Design review of a minibinder against a marine sediment metagenome protein

The site posed a mixed chemical problem: acidic side chains lay among nonpolar ones on a helical surface, beside a loop offering both hydrophobic groups and polar backbone. Covering such a surface means displacing water from groups with very different needs. The target was a dATP/dGTP diphosphohydrolase N-terminal domain-containing protein from a marine sediment metagenome, and the binder was a 63-residue miniprotein that met it with two helices.

Target sequence: MKPSKVLTKAAKLLTQKTWCTGCAAARADGYGVDPNDRWAAHWCLLGACCKILDLERPYQLPKDLLSYIIEGICDVEPNIMGWDLGTNPSPSDYTKVIGSWNDYQVSYKDIRGALLAAVQHAERDESHE

Starting binder: PDRFLRMFRRILEMAREAKGDKAKQEELLKAAEFAAKKIKPSSLTKEQIEARIKKTREEVAKQ

Modelled complex:
């Protein structure tokens, strides 16, 4: 599945009601579960991508997808560049920064903004393939 | 493609677009410096980075 399609599906999955902080995914009762668990009802930004890709853990997400997400976050909050991402980030480095950023948000608004911006970056690159 | 170079350029553009808000422009210029640390040397040299930041600082100072 192309990165732009994953991000588009994640942006459709996440709403103010289905978005969460503090874990990658949770059941309706708030109990933390794997993002691809059949009982998952809430997801953070990374957990939503894991759900779309049928993955258990955020560090399993492809690096190119994670890099597009960082680019999308940068569009809505450029100060993310001052966070501890490093010069050659591993998937774990990306997920730590993205997960922390997700958990600092007070609402879904900037999560959606970052996702839609990430879609645009991925689509731009894919159109040149 | 060097995505950190792309982010660096975009942050500098945001700084130019934030005319009338000097605190925001300084915040953006600092964010650009952080992004620049991640640019591959083959994409842009340290001198080229410094020149682009200096040019943008001069441009925003004239607004």
């Amino acid at each position: 599945m192309k990165p732009s399609k994953v991000l588009t599906k994640a942006a459709k999955l996440l709403t103010q009601k289905t978005w969460c902080t503090g874990c990658a995914a949770a059941r309706a009762d708030g109990y933390g579960v794997d993002p691809n668990d059949r009982w998952a009802a809430h997801w953070c930004l990374l957990g939503a991508c894991c759900k779309i890709l049928d993955l258990e853990r955020p560090y399993q997400l492809p690096k190119d997808l994670l890099s597009y997400i960082i680019e999308g976050i940068c569009d809505v909050e450029p100060n993310i560049m001052g966070w501890d991402l490093g010069t050659n980030p591993s998937p774990s480095d990306y997920t730590k920064v993205i997960g922390s950023w997700n958990d600092y948000q007070v609402s879904y608004k900037d999560i959606r903004g970052a996702l839609l911006a990430a879609v645009q970056h991925a689509e731009r690159d894919e159109s040149h393939e | 493609p060097d995505r950190f170079l792309r982010m660096f350029r975009r942050i500098l553009e945001m700084a130019r677009e934030a005319k009338g808000d000097k605190a925001k422009q300084e915040e953006l210029l600092k964010a650009a410096e952080f992004a620049a640390k991640k640019i591959k040397p083959s994409s842009l040299t340290k001198e080229q980075i410094e020149a682009r930041i200096k040019k943008t600082r001069e441009e925003v100072a004239k607004q």

All structures and binding effects here were computed rather than measured, and they may be mistaken. Each step made one or more swaps in the binder and was compared with the baseline, the best design up to that point.

Step 1. The swap p.Ala35Met lengthened a small helix 2 side chain that rested against the target's Met81. The variant was predicted to bind far worse and was dropped. No reliable bound structure emerged, possibly because methionine needed more room than Met81 left for it.

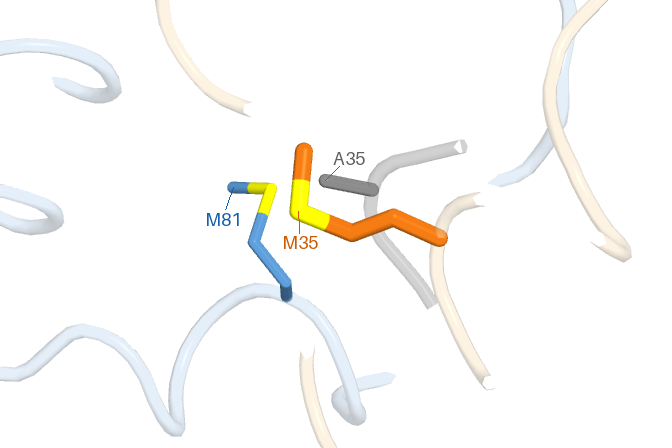
The swap p.Ala35Met overlaid on the baseline pose near target Met81, with the old side chain gray, the new one orange and target residues blue. Dashes in these pictures mark polar contacts in a single prediction; the text goes by what most predictions agree on, which may be fewer bonds.

Step 2. On helix 2, p.Glu27Asn removed the charge from a residue that only grazed the target's Asn79. Predicted affinity was essentially unchanged, so Glu27 stayed. Asparagine made the same marginal contact, suggesting that neither side chain contributed much in this design.

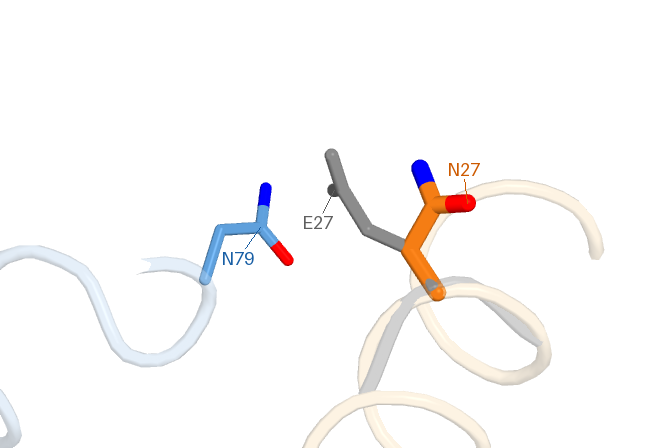
The swap p.Glu27Asn beside target Asn79.

Step 3. Helix 1 received p.Glu13Lys and p.Met14Arg together. Glu13 had no lasting contact with the target, while Met14 lay against its Asp75 and Pro78. The pair came out ahead in the prediction and was kept. Arg14 hydrogen-bonded to the backbone of Asp75, Lys13 found no stable partner, and binder Arg3 gained contact with target Glu71. The new bond or the more positive charge near an acidic surface may have helped, but neither swap was tested alone.

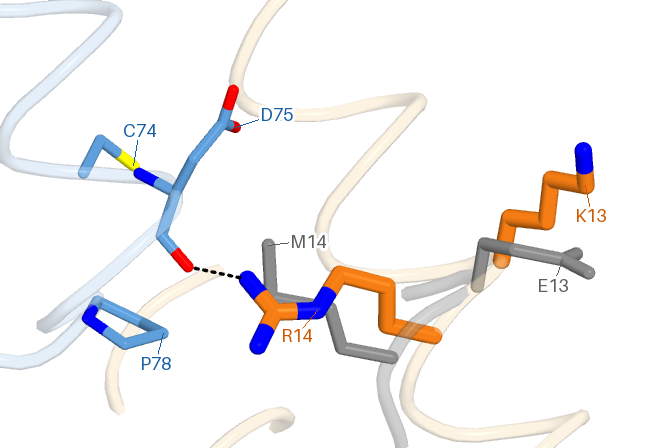
The swaps p.Glu13Lys and p.Met14Arg with target Cys74, Asp75 and Pro78.

Step 4. With p.Arg6Ile, a branched hydrocarbon replaced the helix 1 arginine that formed salt bridges to target Glu71 and Asp125. This was expected to reduce affinity sharply, and Arg6 was retained. The binder could not be placed with confidence, probably because isoleucine offered nothing to either carboxylate.

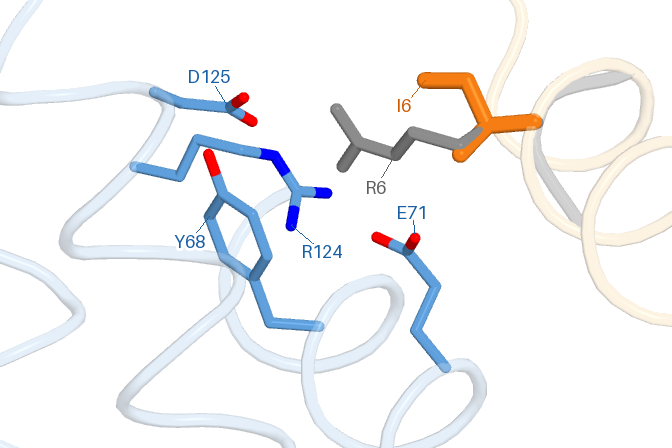
The swap p.Arg6Ile on the baseline pose, with target Tyr68, Glu71, Arg124 and Asp125.

Step 5. The swap p.Phe4Leu removed a helix 1 ring that nestled against target Met81, Leu85 and Pro89. The variant fell far behind in the prediction and was set aside. Leu4 made no consistent target contact. Binder Arg3 traded packing on target Glu71 for a salt bridge and lost its bond to the target's Asp64 backbone, while binder Lys38 left Leu85. Hydrophobicity alone seemed insufficient without the ring's reach and breadth.

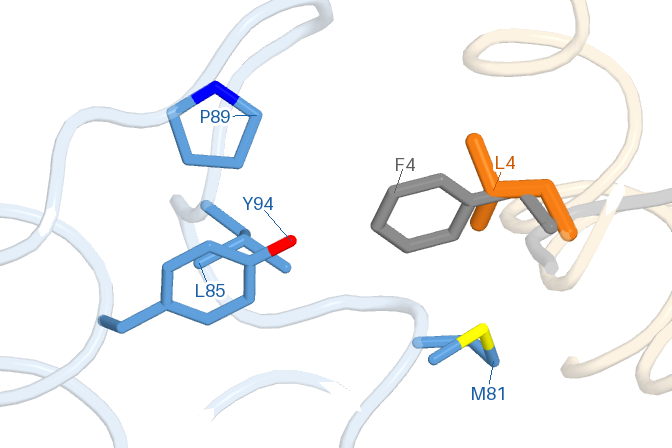
The swap p.Phe4Leu with target Met81, Leu85, Pro89 and Tyr94.

Step 6. On helix 2, p.Phe34Asn put a small amide in place of a ring touching target Met81 and Gly82. This design was predicted to bind better and became the baseline. Asn34 touched the same two residues, and binder Arg3 lost its packing against target Glu71. The contacts did not explain the gain, though a smaller side chain may have fitted more easily.

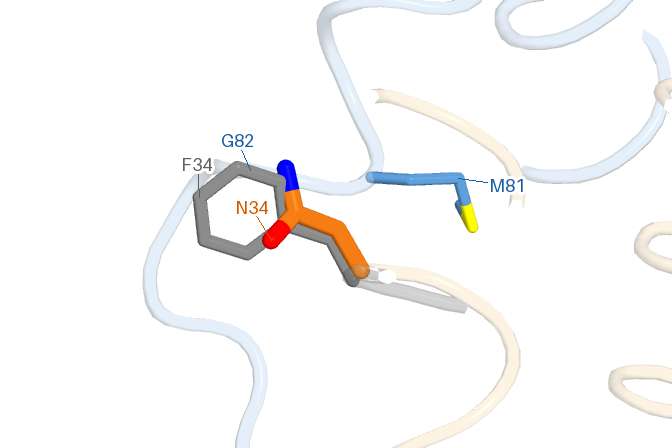
The swap p.Phe34Asn beside target Met81 and Gly82.

Step 7. Near the start of helix 1, p.Arg3Tyr replaced a residue that lay along target Ser67 and Tyr68 and hydrogen-bonded to Tyr68 and the Asp64 backbone. The swap was expected to enhance affinity and was carried forward. Tyr3 kept the packing without either hydrogen bond, and binder Arg10 lost contact with target His121. A rigid ring perhaps covered this patch at a lower cost in flexibility than arginine did.

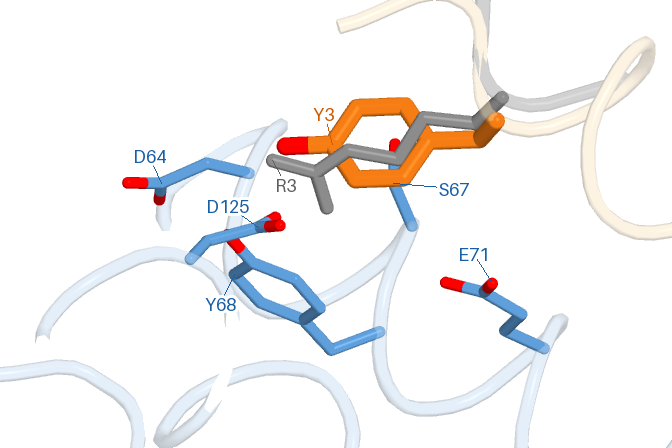
The swap p.Arg3Tyr with target Asp64, Ser67 and Tyr68.

Step 8. The swap p.Ala35Val added two methyl groups to the alanine facing target Met81. Binding was predicted to be worse, so alanine stayed. Val35 still touched Met81, but binder Phe4 no longer did. Together with step 1, this suggested a tight space where even modest bulk disturbed neighboring packing.

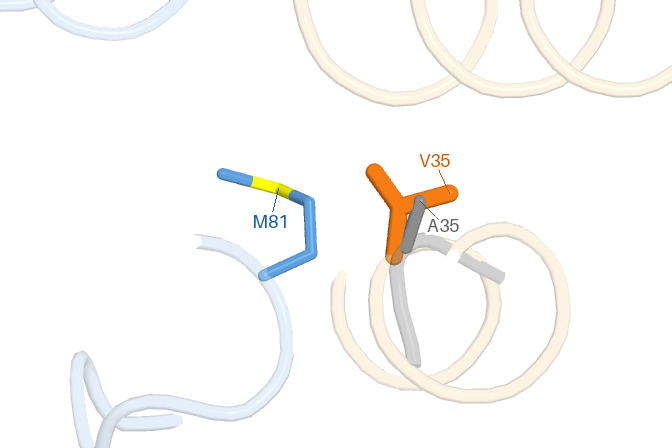
The swap p.Ala35Val beside target Met81.

Step 9. In helix 1, p.Arg10Leu replaced an arginine that paired with the target's Glu71 and Asp75. The prediction put the variant far behind, and the baseline held. No dependable binding arrangement was found. As at position 6, the likely cost was leaving acidic groups facing a hydrocarbon instead of a positive charge.

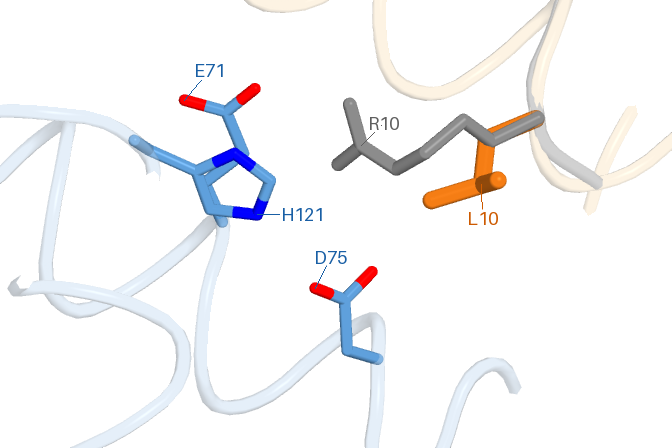
The swap p.Arg10Leu on the baseline pose, with target Glu71, Asp75 and His121.

Step 10. The swap p.Lys38Arg preserved the charge of a helix 2 residue that leaned on Leu85 in the target's loop. It came out ahead in the prediction and joined the baseline. Arg38 hydrogen-bonded to the backbone of target Met81, Trp83 and Gly86 and lay against Leu85, Gly86 and Thr87. Binder Phe4 also reached target Tyr94, while binder Glu27 came near the similarly charged target Glu77. Arginine's flat guanidinium group can donate hydrogen bonds in several directions, which probably suited the loop's carbonyls.

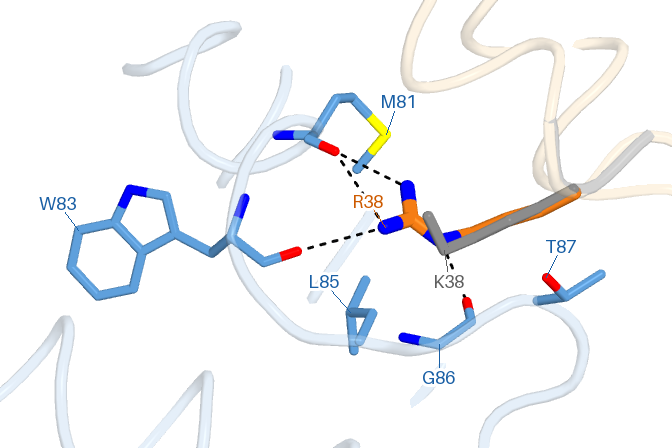
The swap p.Lys38Arg with target Met81, Trp83, Leu85, Gly86 and Thr87.

Step 11. Two helix 2 swaps, p.Glu27Gln and p.Arg38Trp, came together. Glu27 by now touched and hydrogen-bonded to target Asn79, close to Glu77, and Arg38 held the backbone in and beside the target's loop. A large drop in affinity was predicted, and neither swap was kept. The complex could not be modelled confidently. Losing arginine's hydrogen bonds seemed the likelier cause, although the two effects could not be separated.

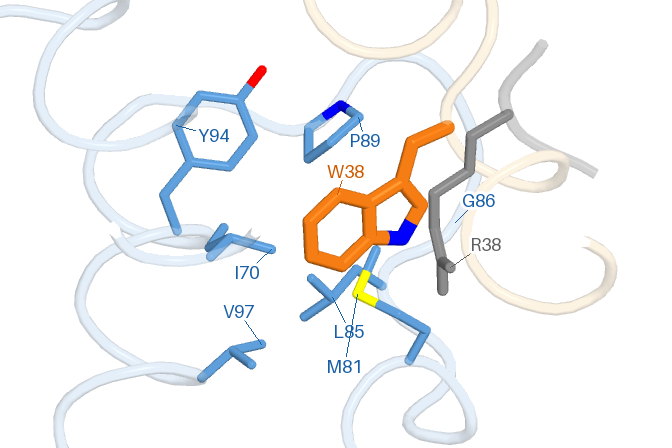
The swap p.Arg38Trp with target Met81, Leu85, Gly86, Pro89 and Tyr94.

Step 12. With p.Met7Phe, a ring replaced the helix 1 methionine lodged among target Ile70, Glu71, Cys74 and Met81. The variant was predicted to bind much worse and was discarded. It had no trustworthy placement on the target. Flexible methionine presumably followed a contour that the wider, stiffer ring could not.

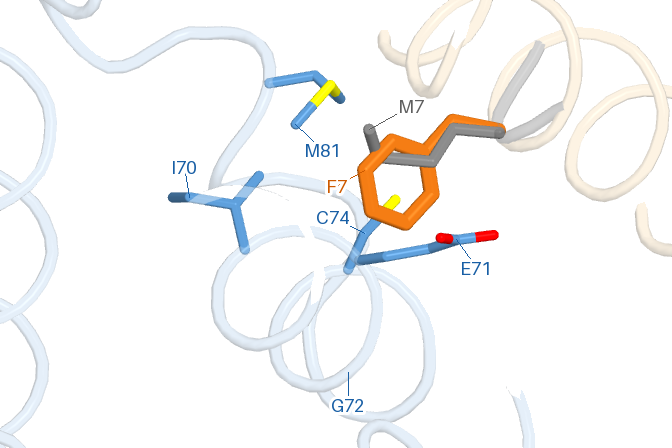
The swap p.Met7Phe on the baseline pose, with target Ile70, Glu71, Cys74 and Met81.

Step 13. The swap p.Asn34Ile made the side chain against target Met81 and Gly82 nonpolar again. It came out about level in the prediction, and Asn34 remained. Ile34 kept both contacts. Binder Tyr3 shifted from target Tyr68 to Lys63 and Asp64, bonding to the latter's backbone, while binder Phe4 lost target Met81 and binder Arg6 lost its bridge to target Asp125. Since isoleucine matched asparagine, the gain in step 6 more plausibly reflected size than polarity.

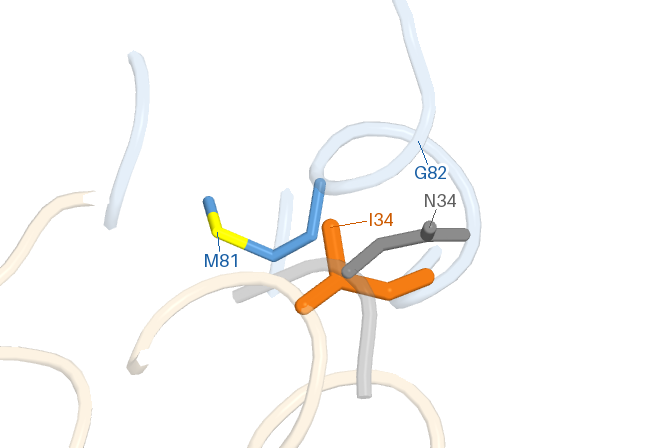
The swap p.Asn34Ile beside target Met81 and Gly82.

Step 14. This step combined p.Met7Arg and p.Ala35Phe. Both old residues touched target Met81, and Met7 also met the target's Ile70, Glu71 and Cys74. The pair was expected to reduce affinity greatly and was not adopted. No convincing complex resulted. Either a charge in a largely nonpolar recess or a ring in alanine's narrow space could have been responsible.

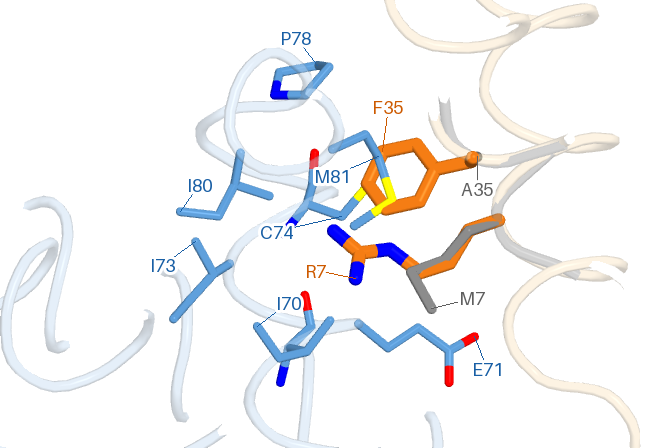
The swaps p.Met7Arg and p.Ala35Phe on the baseline pose, with target Ile70, Glu71, Cys74, Pro78 and Met81.

Step 15. The swap p.Arg14Asp reversed the charge of the helix 1 residue bonded to the backbone of target Asp75. Predicted binding was far worse, so Arg14 stayed. The binder's position became uncertain. Aspartate could not donate that hydrogen bond, but neither could the original methionine, so repulsion from Asp75 probably added to the loss.

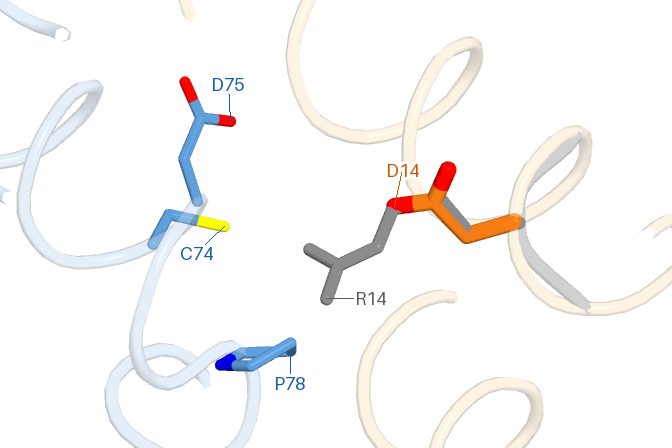
The swap p.Arg14Asp on the baseline pose, with target Cys74, Asp75 and Pro78.

Step 16. Helix 1 took both p.Phe4Lys and p.Arg6His. Phe4 had sat among target Met81, Leu85, Pro89 and Tyr94, and Arg6 had bridged target Glu71 and Asp125. The design came out far behind in the prediction and was dropped. Without a reliable structure, the cause remained open: lysine brought charge to a hydrophobic patch, and histidine, shorter and mostly neutral, was unlikely to sustain the salt bridges.

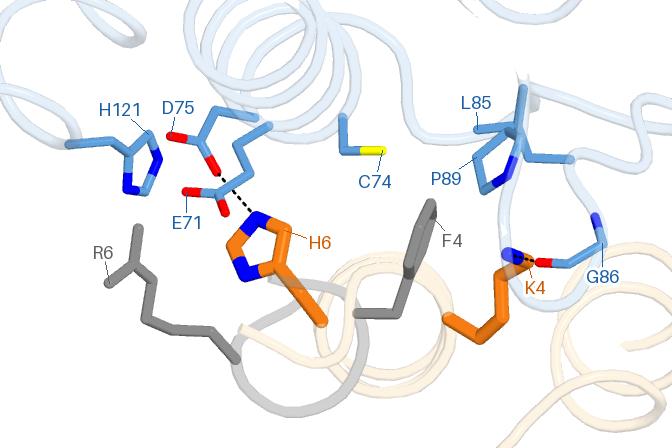
The swaps p.Phe4Lys and p.Arg6His with target Glu71, Asp75, Leu85, Pro89 and His121.

Step 17. With p.Arg6Gln, a neutral amide replaced the arginine paired with target Glu71 and Asp125. Affinity was expected to fall steeply, and the baseline stood. No bound arrangement could be assigned with confidence. Read alongside the isoleucine and histidine variants, this suggested that position 6 needed positive charge and reach, beyond mere polarity.

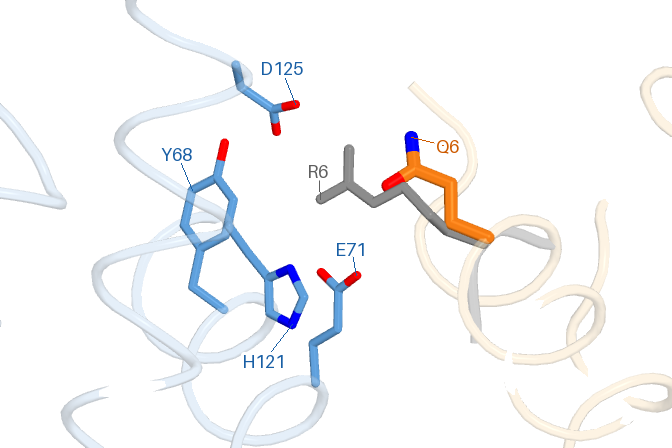
The swap p.Arg6Gln on the baseline pose, with target Tyr68, Glu71, His121 and Asp125.

The best design overall came from step 10 and carried p.Arg3Tyr, p.Glu13Lys, p.Met14Arg, p.Phe34Asn and p.Lys38Arg. It was predicted to bind far better than the starting binder, with a confidently modelled interface.

Final binder: PDYFLRMFRRILKRAREAKGDKAKQEELLKAAENAAKRIKPSSLTKEQIEARIKKTREEVAKQ

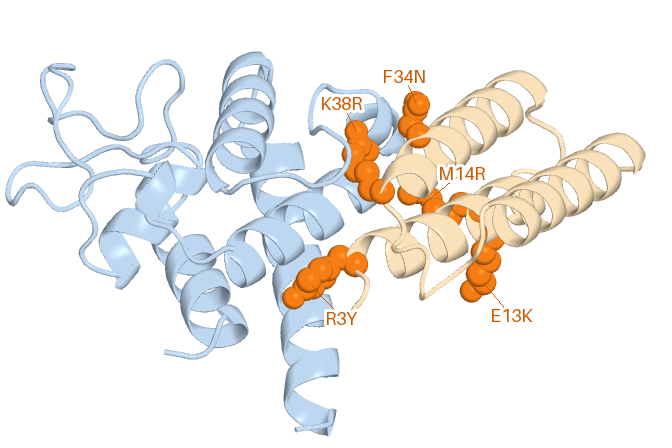
The whole final complex, with the target pale blue, the binder pale orange and side chains that differ from the start as orange spheres.

The predictions favored a binder that met each part of this site with matching chemistry. On helix 1, that meant arginines at 6 and 10 for the target's Glu71, Asp75 and Asp125, and arginine at 14, whose benefit was seen only together with Lys13. The same helix supplied nonpolar packing: Tyr3 against target Ser67 and Tyr68, Phe4 among target Met81, Leu85, Pro89 and Tyr94, and a flexible Met7 by target Ile70 and Cys74. On helix 2, the predictions preferred something smaller than phenylalanine at 34, alanine at 35, and arginine at 38 to engage the loop backbone. They argued against neutralizing position 6 or 10, placing an acid at 14, removing the ring at 4, introducing one at 7, or adding bulk at 35.